Tuning a nanobody against a Campylobacterales thioesterase domain

The target is a thioesterase domain-containing protein from Campylobacterales, possibly one domain of it: MQIRVYYEDTDAGGVVYHANYLKFCERARSEILYAKGETLSIEGAQFVVKSLQANYHASAKLGDILDITTRVVAVNGASVDFEQNVYRQNTLLFILNVRVVLVNQQGRIVRISERIAQIFT

The starting binder is a 119-residue nanobody: QVQLQESGGGLVQSGGSLRLSCAASRNISSFFSMGWYRQAPGNQRELVASIFSDGGTEYVDSVKGRFTISRDIAENTVYLQMNSLNPEDTAVYYCKGLLFGLSLPSQYWGKGTQVTVSS

Modelled complex:
Amino acid sequence: MQIRVYYEDTDAGGVVYHANYLKFCERARSEILYAKGETLSIEGAQFVVKSLQANYHASAKLGDILDITTRVVAVNGASVDFEQNVYRQNTLLFILNVRVVLVNQQGRIVRISERIAQIFT
Amino acid sequence: QVQLQESGGGLVQSGGSLRLSCAASRNISSFFSMGWYRQAPGNQRELVASIFSDGGTEYVDSVKGRFTISRDIAENTVYLQMNSLNPEDTAVYYCKGLLFGLSLPSQYWGKGTQVTVSS
Repeated sequence: MQIRVYYEDTDAGGVVYHANYLKFCERARSEILYAKGETLSIEGAQFVVKSLQANYHASAKLGDILDITTRVVAVNGASVDFEQNVYRQNTLLFILNVRVVLVNQQGRIVRISERIAQIFT
Repeated sequence: QVQLQESGGGLVQSGGSLRLSCAASRNISSFFSMGWYRQAPGNQRELVASIFSDGGTEYVDSVKGRFTISRDIAENTVYLQMNSLNPEDTAVYYCKGLLFGLSLPSQYWGKGTQVTVSS
């Protein structure tokens, strides 16, 4: 997934505010579902972030074009683990390791069905 | 590599029963899920039943109450008990495994076994 950095993405120092990398990565994960013809509400449930680890290697600035890669590391019961990398051209800027869990409308964790697991193959 | 081998298919009269078996060459408890799909001529392959690593199960509505998926971890085998069969159950039945966390592939298929239900 490719995005451009706009004014709204930058801080007073002229670089992408650190939290916005998380938003860019969330968009990339959401696009996996959209590419399969799904919405973000799937079988009466939605994925929510359980945990993440972010590593910042270099800054992005206004006008940069970023490439976000997403790799499925594991699918376990009710969770999916992703490794996501943000590049400017061939330069690695940011790494996210993130665990999402599937939760229903009552906020309870639910099992990933066979059909949902198929999305991540 | 992972190999899946189905057995137990055949010809049965309407109302009859069959038990399908799927032998795996790898410890079946390491899969996210194992299960059964079927494909009738001219149709897409559809999910029938799955068994997950925690022992939980999932069924397509048209087979609920008639089919039971189970496993024997010691034998590395998954079973599909099919009761109250009707002609609409006629298809090639495929064993499938989903396995994540390896380089490739995530999906493994058996060769299929024919089930034919006569009226």

The site on the target combines a largely hydrophobic strand, Arg71 to Asn76, with a stretch from Arg111 to Thr121 that includes a short helix. Numbering runs sequentially along each chain, without an antibody scheme. Every structure and outcome here comes from computational prediction, and none is measured.

At the start, the binder's Phe32 in CDR1 rests on target Val75, Asn76, Ile112 and Ala117. In CDR2, Phe52 covers target Arg111, Ser113 and Glu114, while Asp54 forms a salt bridge with Arg111. CDR3 supplies another salt bridge, from Lys96 to target Glu114, and several hydrophobic contacts. Each candidate is compared with the parent sequence, meaning the best design so far.

1. With Leu98→Met and Ser106→Pro in place, the binder is predicted to fall far short of the parent sequence. In the parent, these CDR3 residues lie against target Glu114 and Thr121 respectively, but the candidate has no reliable pose. Methionine is more flexible than leucine and proline restricts the backbone, so either might unsettle the loop.

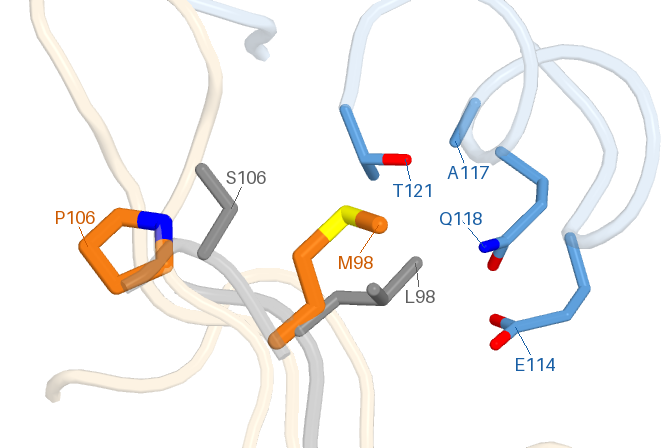
Leu98→Met and Ser106→Pro overlaid on the parent's pose near target Glu114 and Thr121, with old side chains gray, new ones orange and target residues blue. Dashes in these pictures mark polar contacts in a single prediction; only those that persist from model to model count as bonds in the text.

2. With Phe100→Arg and Gly101→Asp applied in CDR3, predicted binding is enhanced. Phe100 lies across target Ala74, Val75, Ala117 and Thr121, whereas Arg100 makes a backbone-to-backbone hydrogen bond with Val75. Position 101 only grazes target Val73 either way. The binder's Phe32, Leu98 and Leu102 gain contacts with target Gly77, Thr121 and Val72 respectively, while Lys96 loses a hydrogen bond to target Gln118. The loop seems to settle differently along the strand, though neither substitution can be credited alone. Both are carried forward.

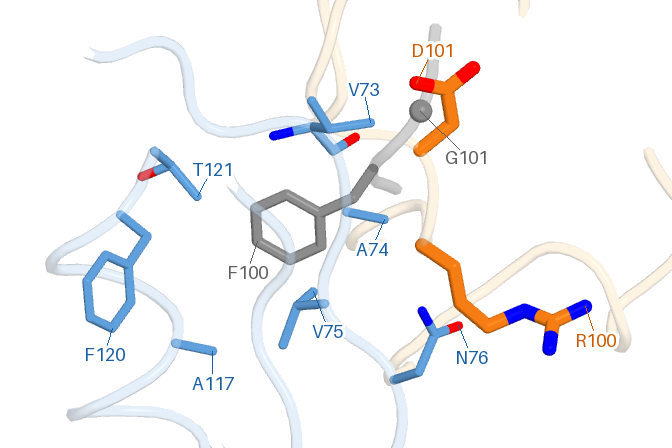
Phe100→Arg and Gly101→Asp beside target Val73, Ala74, Val75, Ala117 and Thr121.

3. Gly56→Ala and Ser103→Lys render the binder much less potent in the prediction. In the parent, Gly56 of CDR2 just brushes target Arg111, and Ser103 of CDR3 pairs its backbone with that of target Val73. No dependable pose emerges for the candidate. Lysine could crowd the strand or be repelled by nearby target Arg71, but the alanine may also contribute.

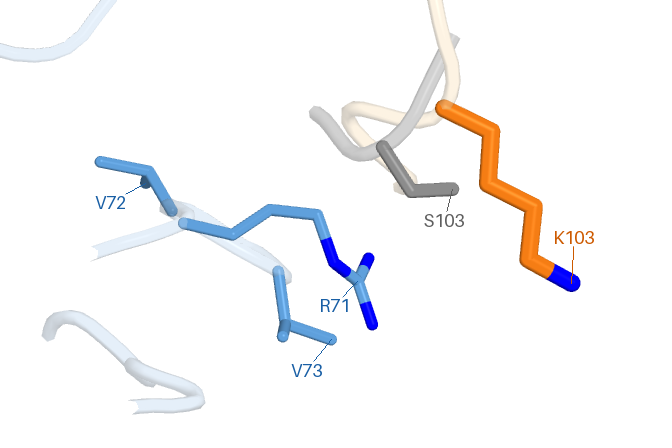
Ser103→Lys beside target Arg71, Val72 and Val73.

4. The way I read the prediction, Ser103→Tyr is a large loss for binding. The model cannot place this candidate with confidence. Serine's hydrogen bond to target Val73 runs through the backbone, so tyrosine could in principle make it too. I infer that a bulky side chain fits poorly this close to the strand, which would also be consistent with the lysine result.

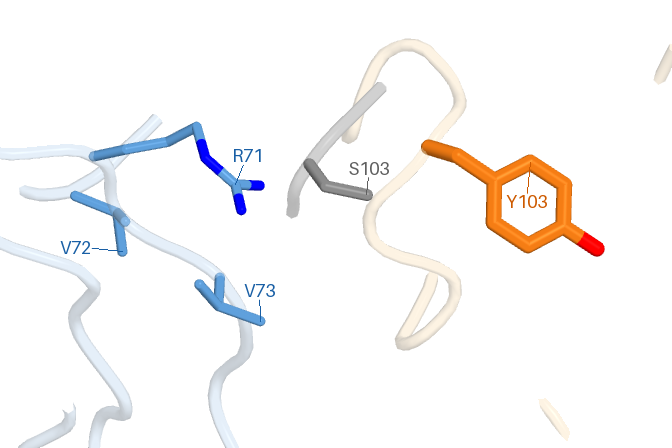
Ser103→Tyr overlaid on the parent's pose near target Arg71, Val72 and Val73.

5. With Arg100→Lys in place, the binder is predicted to outperform the parent sequence. Lysine keeps the backbone hydrogen bond to target Val75 and adds a contact with Asn76. The charge stays positive, so the benefit plausibly comes from a slimmer side chain lying more easily against the end of the strand. Lys100 joins the parent sequence.

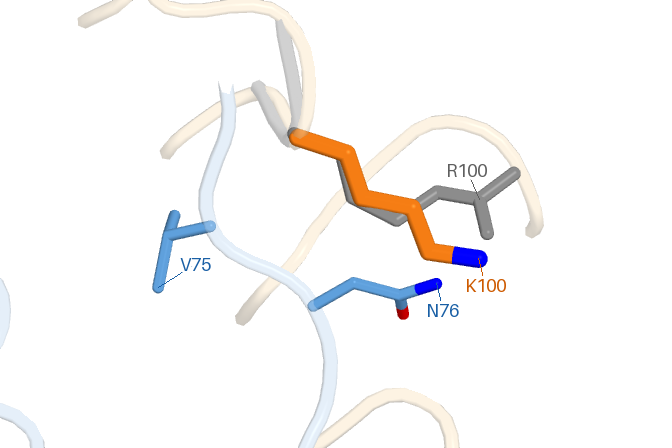
Arg100→Lys beside target Val75 and Asn76.

6. With Leu98→Ile and Leu102→Gly applied, predicted binding is sharply reduced. Ile98 still meets target Thr121, as leucine does. Leu102, however, nestles against target Val72, Ala74 and Val75 and bonds to the backbone of Val73, while glycine merely skims Val72 and Val73. The binder's Lys96 salt bridge, Lys100 contact with Asn76 and Ser103 backbone bond also go, although its Tyr37 and Ser50 gain hydrogen bonds to target Glu114. Losing a hydrophobic anchor is a likely cause, but Ile98 may share the blame.

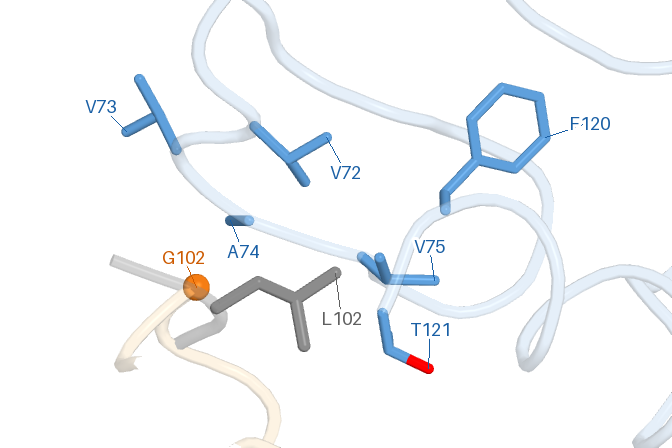
Leu102→Gly beside target Val72 to Val75, Phe120 and Thr121.

7. Leu102→Ile renders the binder far less potent, according to the model. Isoleucine keeps all of leucine's contacts and also reaches target Phe120 and Thr121, while the binder's Ser103 gains a contact with target Val73. These contacts do not explain the drop. Branching next to the backbone might strain the fit, but that is conjecture.

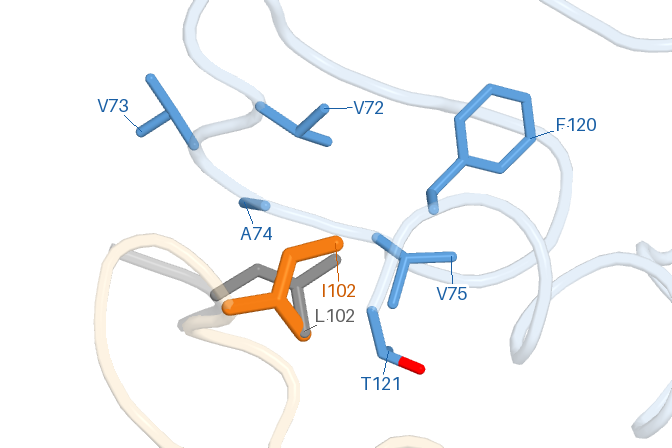
Leu102→Ile beside target Val72 to Val75, Phe120 and Thr121.

8. As I see it, Asp101→Gly with Leu102→Phe is a major predicted loss for binding. Asp101 hardly meets target Val73 in the parent, while Leu102 is well seated on the strand. The candidate yields no trustworthy pose. Restoring glycine may loosen the loop, or the rigid ring may sit badly where leucine fits.

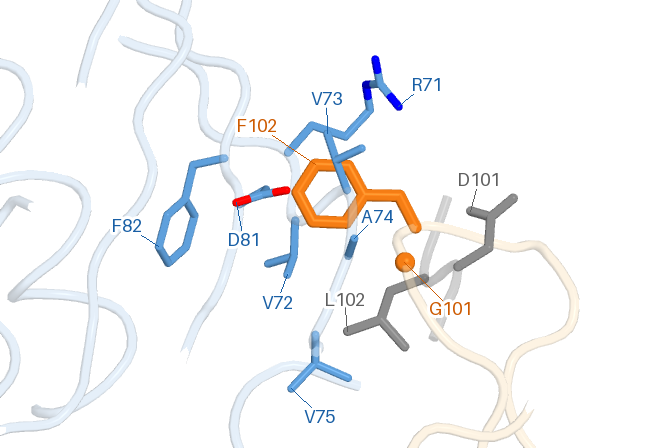
Asp101→Gly and Leu102→Phe overlaid on the parent's pose near target Arg71 to Val75.

9. With Gly56→Glu and Leu102→Trp in place, the binder underperforms the parent sequence in the prediction. Glu56 rests against target Arg111, which glycine only brushes. Trp102 keeps the backbone bond and spreads over target Val72 to Val75, Phe120 and Thr121. Meanwhile, the binder's Leu98 leaves Thr121, Lys100 leaves Asn76 and Ser103 loses its bond to Val73. The large ring may be displacing its neighbors, though its effect cannot be separated from the glutamate's.

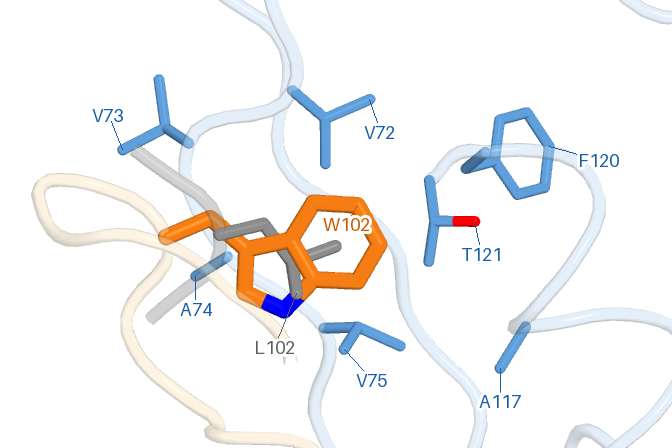
Leu102→Trp beside target Val72 to Val75, Ala117, Phe120 and Thr121.

10. With Gly56→Leu and Leu102→Ile applied, binding is expected to be greatly reduced. No convincing pose remains to compare with the parent's, where Gly56 sits by target Arg111 and Leu102 on the strand. Ile102 is already costly alone, so this says little about position 56 except that leucine offers no rescue.

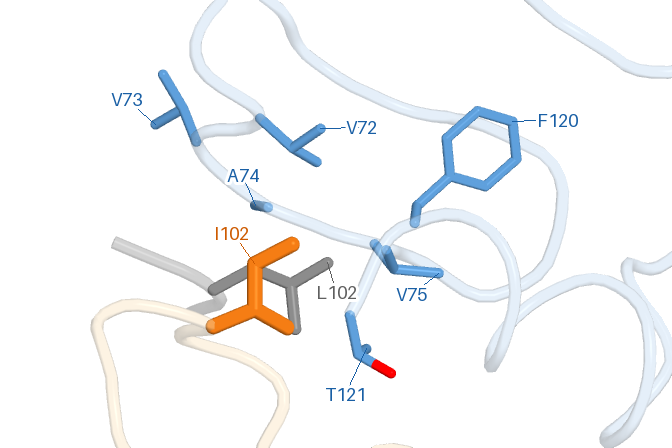
Leu102→Ile shown against target Val72 to Val75, Phe120 and Thr121.

11. Phe52→Tyr in CDR2 renders the modelled binder much less potent. The ring still covers target Arg111, Ser113 and Glu114, and tyrosine adds a hydrogen bond to the Glu114 backbone. But the binder's Glu58 loses its own bond to that backbone, along with its contact with target Ser113. The extra hydroxyl appears to displace a useful partner, so the new bond is only an exchange.

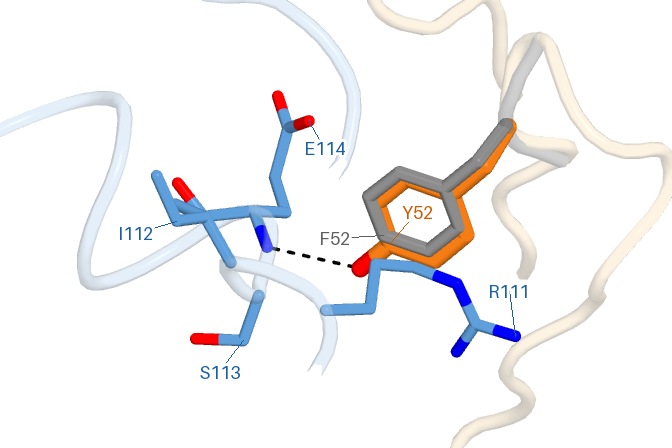
Phe52→Tyr beside target Arg111, Ile112, Ser113 and Glu114.

12. To my eye, Gly56→Asp with Lys100→Ile is a steep predicted loss for binding. The candidate's position on the target is uncertain. Aspartate might seem suited to nearby target Arg111, but it removes glycine's backbone freedom. Isoleucine is shorter and more branched than lysine, and may not reproduce its fit against target Val75 and Asn76. Either could be responsible.

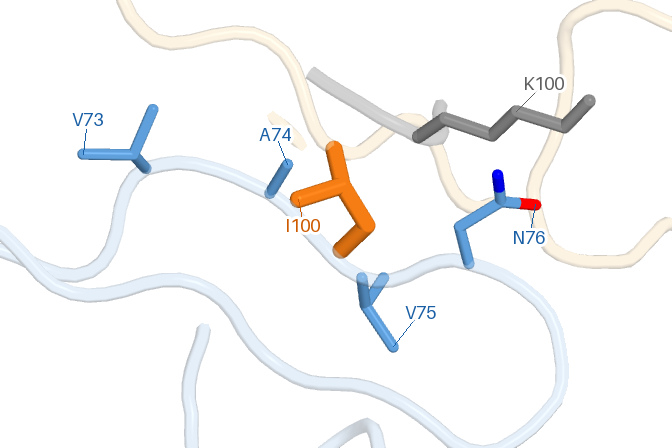
Lys100→Ile overlaid on the parent's pose near target Val73 to Asn76.

13. With Asp54→Tyr and Leu99→Val in place, the binder is predicted to perform far below the parent sequence. The model finds no secure pose. Tyrosine cannot make Asp54's salt bridge with target Arg111, which makes it the more obvious suspect. Leu99 has only a glancing contact with target Val75, although valine could still alter the shape of CDR3.

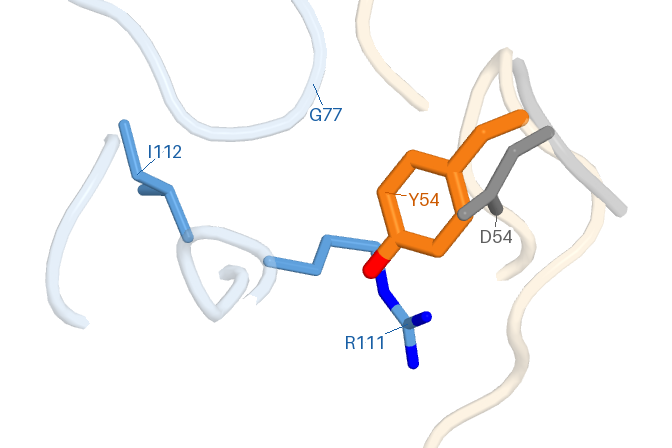
Asp54→Tyr overlaid on the parent's pose near target Gly77, Arg111 and Ile112.

14. With Leu102→Ala applied, computed binding is strongly reduced. Alanine retains the backbone bond to target Val73 and the contact with Val72, but no longer reaches Ala74 or Val75. The binder's Lys100 and Ser103 lose their contacts with Asn76 and Val73, and framework Leu47 parts from target Glu114. This suggests that leucine's side chain helps seat the surrounding loop, which its backbone bond cannot do alone.

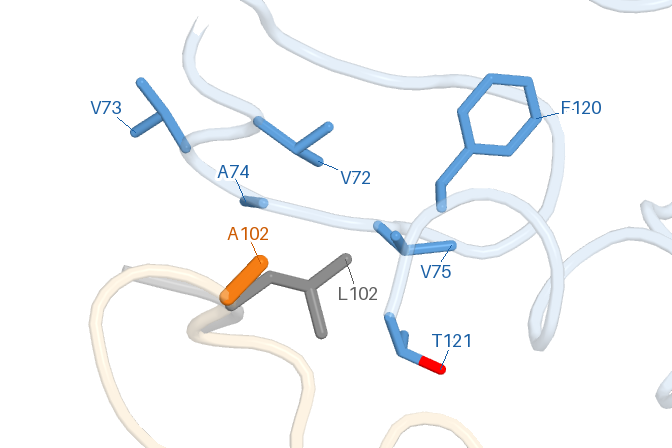
Leu102→Ala beside target Val72 to Val75, Phe120 and Thr121.

15. Thr57→Asp and Leu102→Glu render the binder far less potent in the model. No credible pose results. Thr57 in CDR2 sits at the fringe of the interface by target Arg111, whereas Leu102 lies among target Val72, Ala74 and Val75. Putting a charge on that nonpolar patch is probably costly, though the two substitutions are not tested separately.

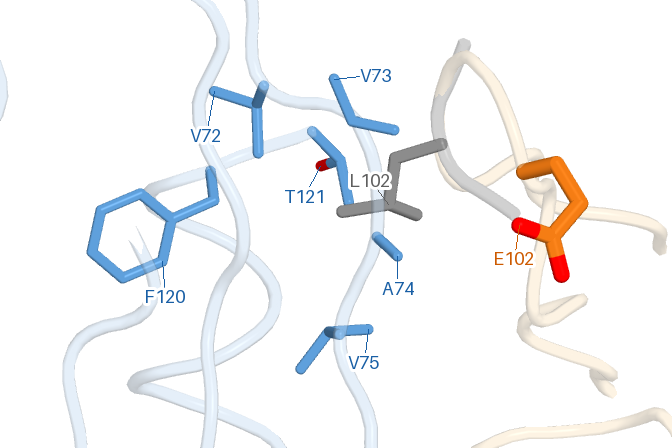
Leu102→Glu overlaid on the parent's pose near target Val72 to Val75, Phe120 and Thr121.

16. The way I see it, Phe52→Leu with Leu102→Met is a predicted loss for binding. Leu52 holds on to target Arg111 but gives up Ser113 and Glu114. Met102 preserves leucine's contacts and adds target Thr121, while the binder's Gln107 loses its hold on that residue and Lys100 leaves Asn76. Reduced coverage at position 52 and a shift in CDR3 are both plausible causes.

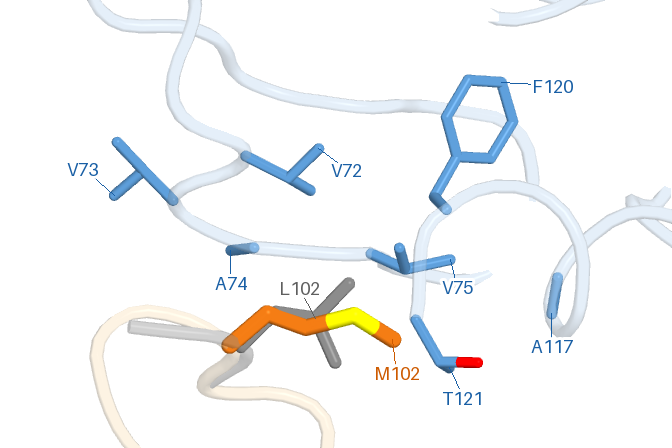
Leu102→Met beside target Val72 to Val75, Ala117, Phe120 and Thr121.

17. With Phe52→Asp in place, the binder is expected to trail the parent sequence by a wide margin. The prediction settles on no reliable pose. Aspartate could in principle pair with target Arg111, but it lacks the broad ring that also covers Ser113 and Glu114. It would also bring negative charge near target Glu114 and the binder's own Asp54 and Glu58.

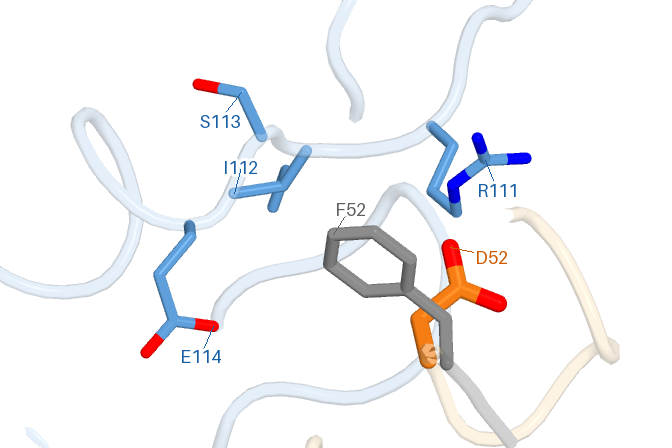
Phe52→Asp overlaid on the parent's pose near target Arg111 to Glu114.

The best design overall is candidate 5, which differs from the start by Phe100→Lys and Gly101→Asp. It is predicted to bind far better than the starting nanobody, with a confidently modelled interface.

Its sequence is: QVQLQESGGGLVQSGGSLRLSCAASRNISSFFSMGWYRQAPGNQRELVASIFSDGGTEYVDSVKGRFTISRDIAENTVYLQMNSLNPEDTAVYYCKGLLKDLSLPSQYWGKGTQVTVSS

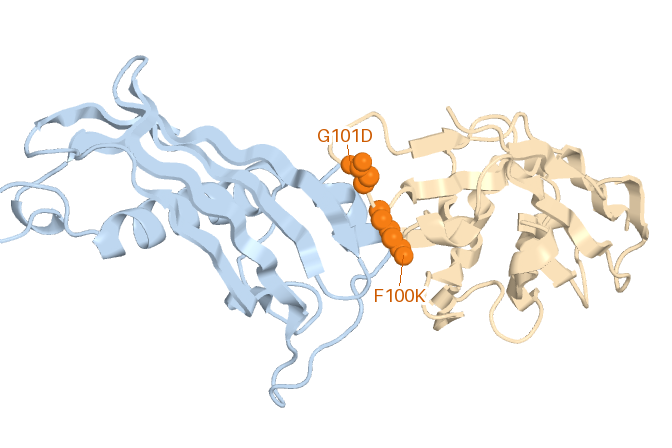
The whole final complex, with the target pale blue, the binder pale orange and the side chains that differ from the start as orange spheres.

For this target, the predictions favor a CDR3 that pairs with the strand through its backbone, with binder position 100 bonded to target Val75, and positions 102 and 103 to Val73. Lysine is preferred over arginine at 100, alongside Asp101, whose separate contribution is unknown. Position 102 favors leucine on the Val72, Ala74 and Val75 patch: alanine and isoleucine each fare much worse alone, and no pairing with another residue there helps. Position 103 favors small serine.

Around target Arg111 and Glu114, the favored design has a plain phenylalanine ring at binder position 52, with Asp54 and Lys96 forming salt bridges and Ser33 and Glu58 supplying hydrogen bonds. Phe32 spans the strand and helix, while Leu98 and Gln107 hold target Thr121. Several of these residues are never varied, and Gly56 is only changed in pairs, so the case for them is weaker.

The predictions argue against bulk at 103, a hydroxyl or negative charge at 52, and shrinking or reshaping the leucine at 102. They also caution against trusting added contacts, which here often come at the expense of a neighbor's.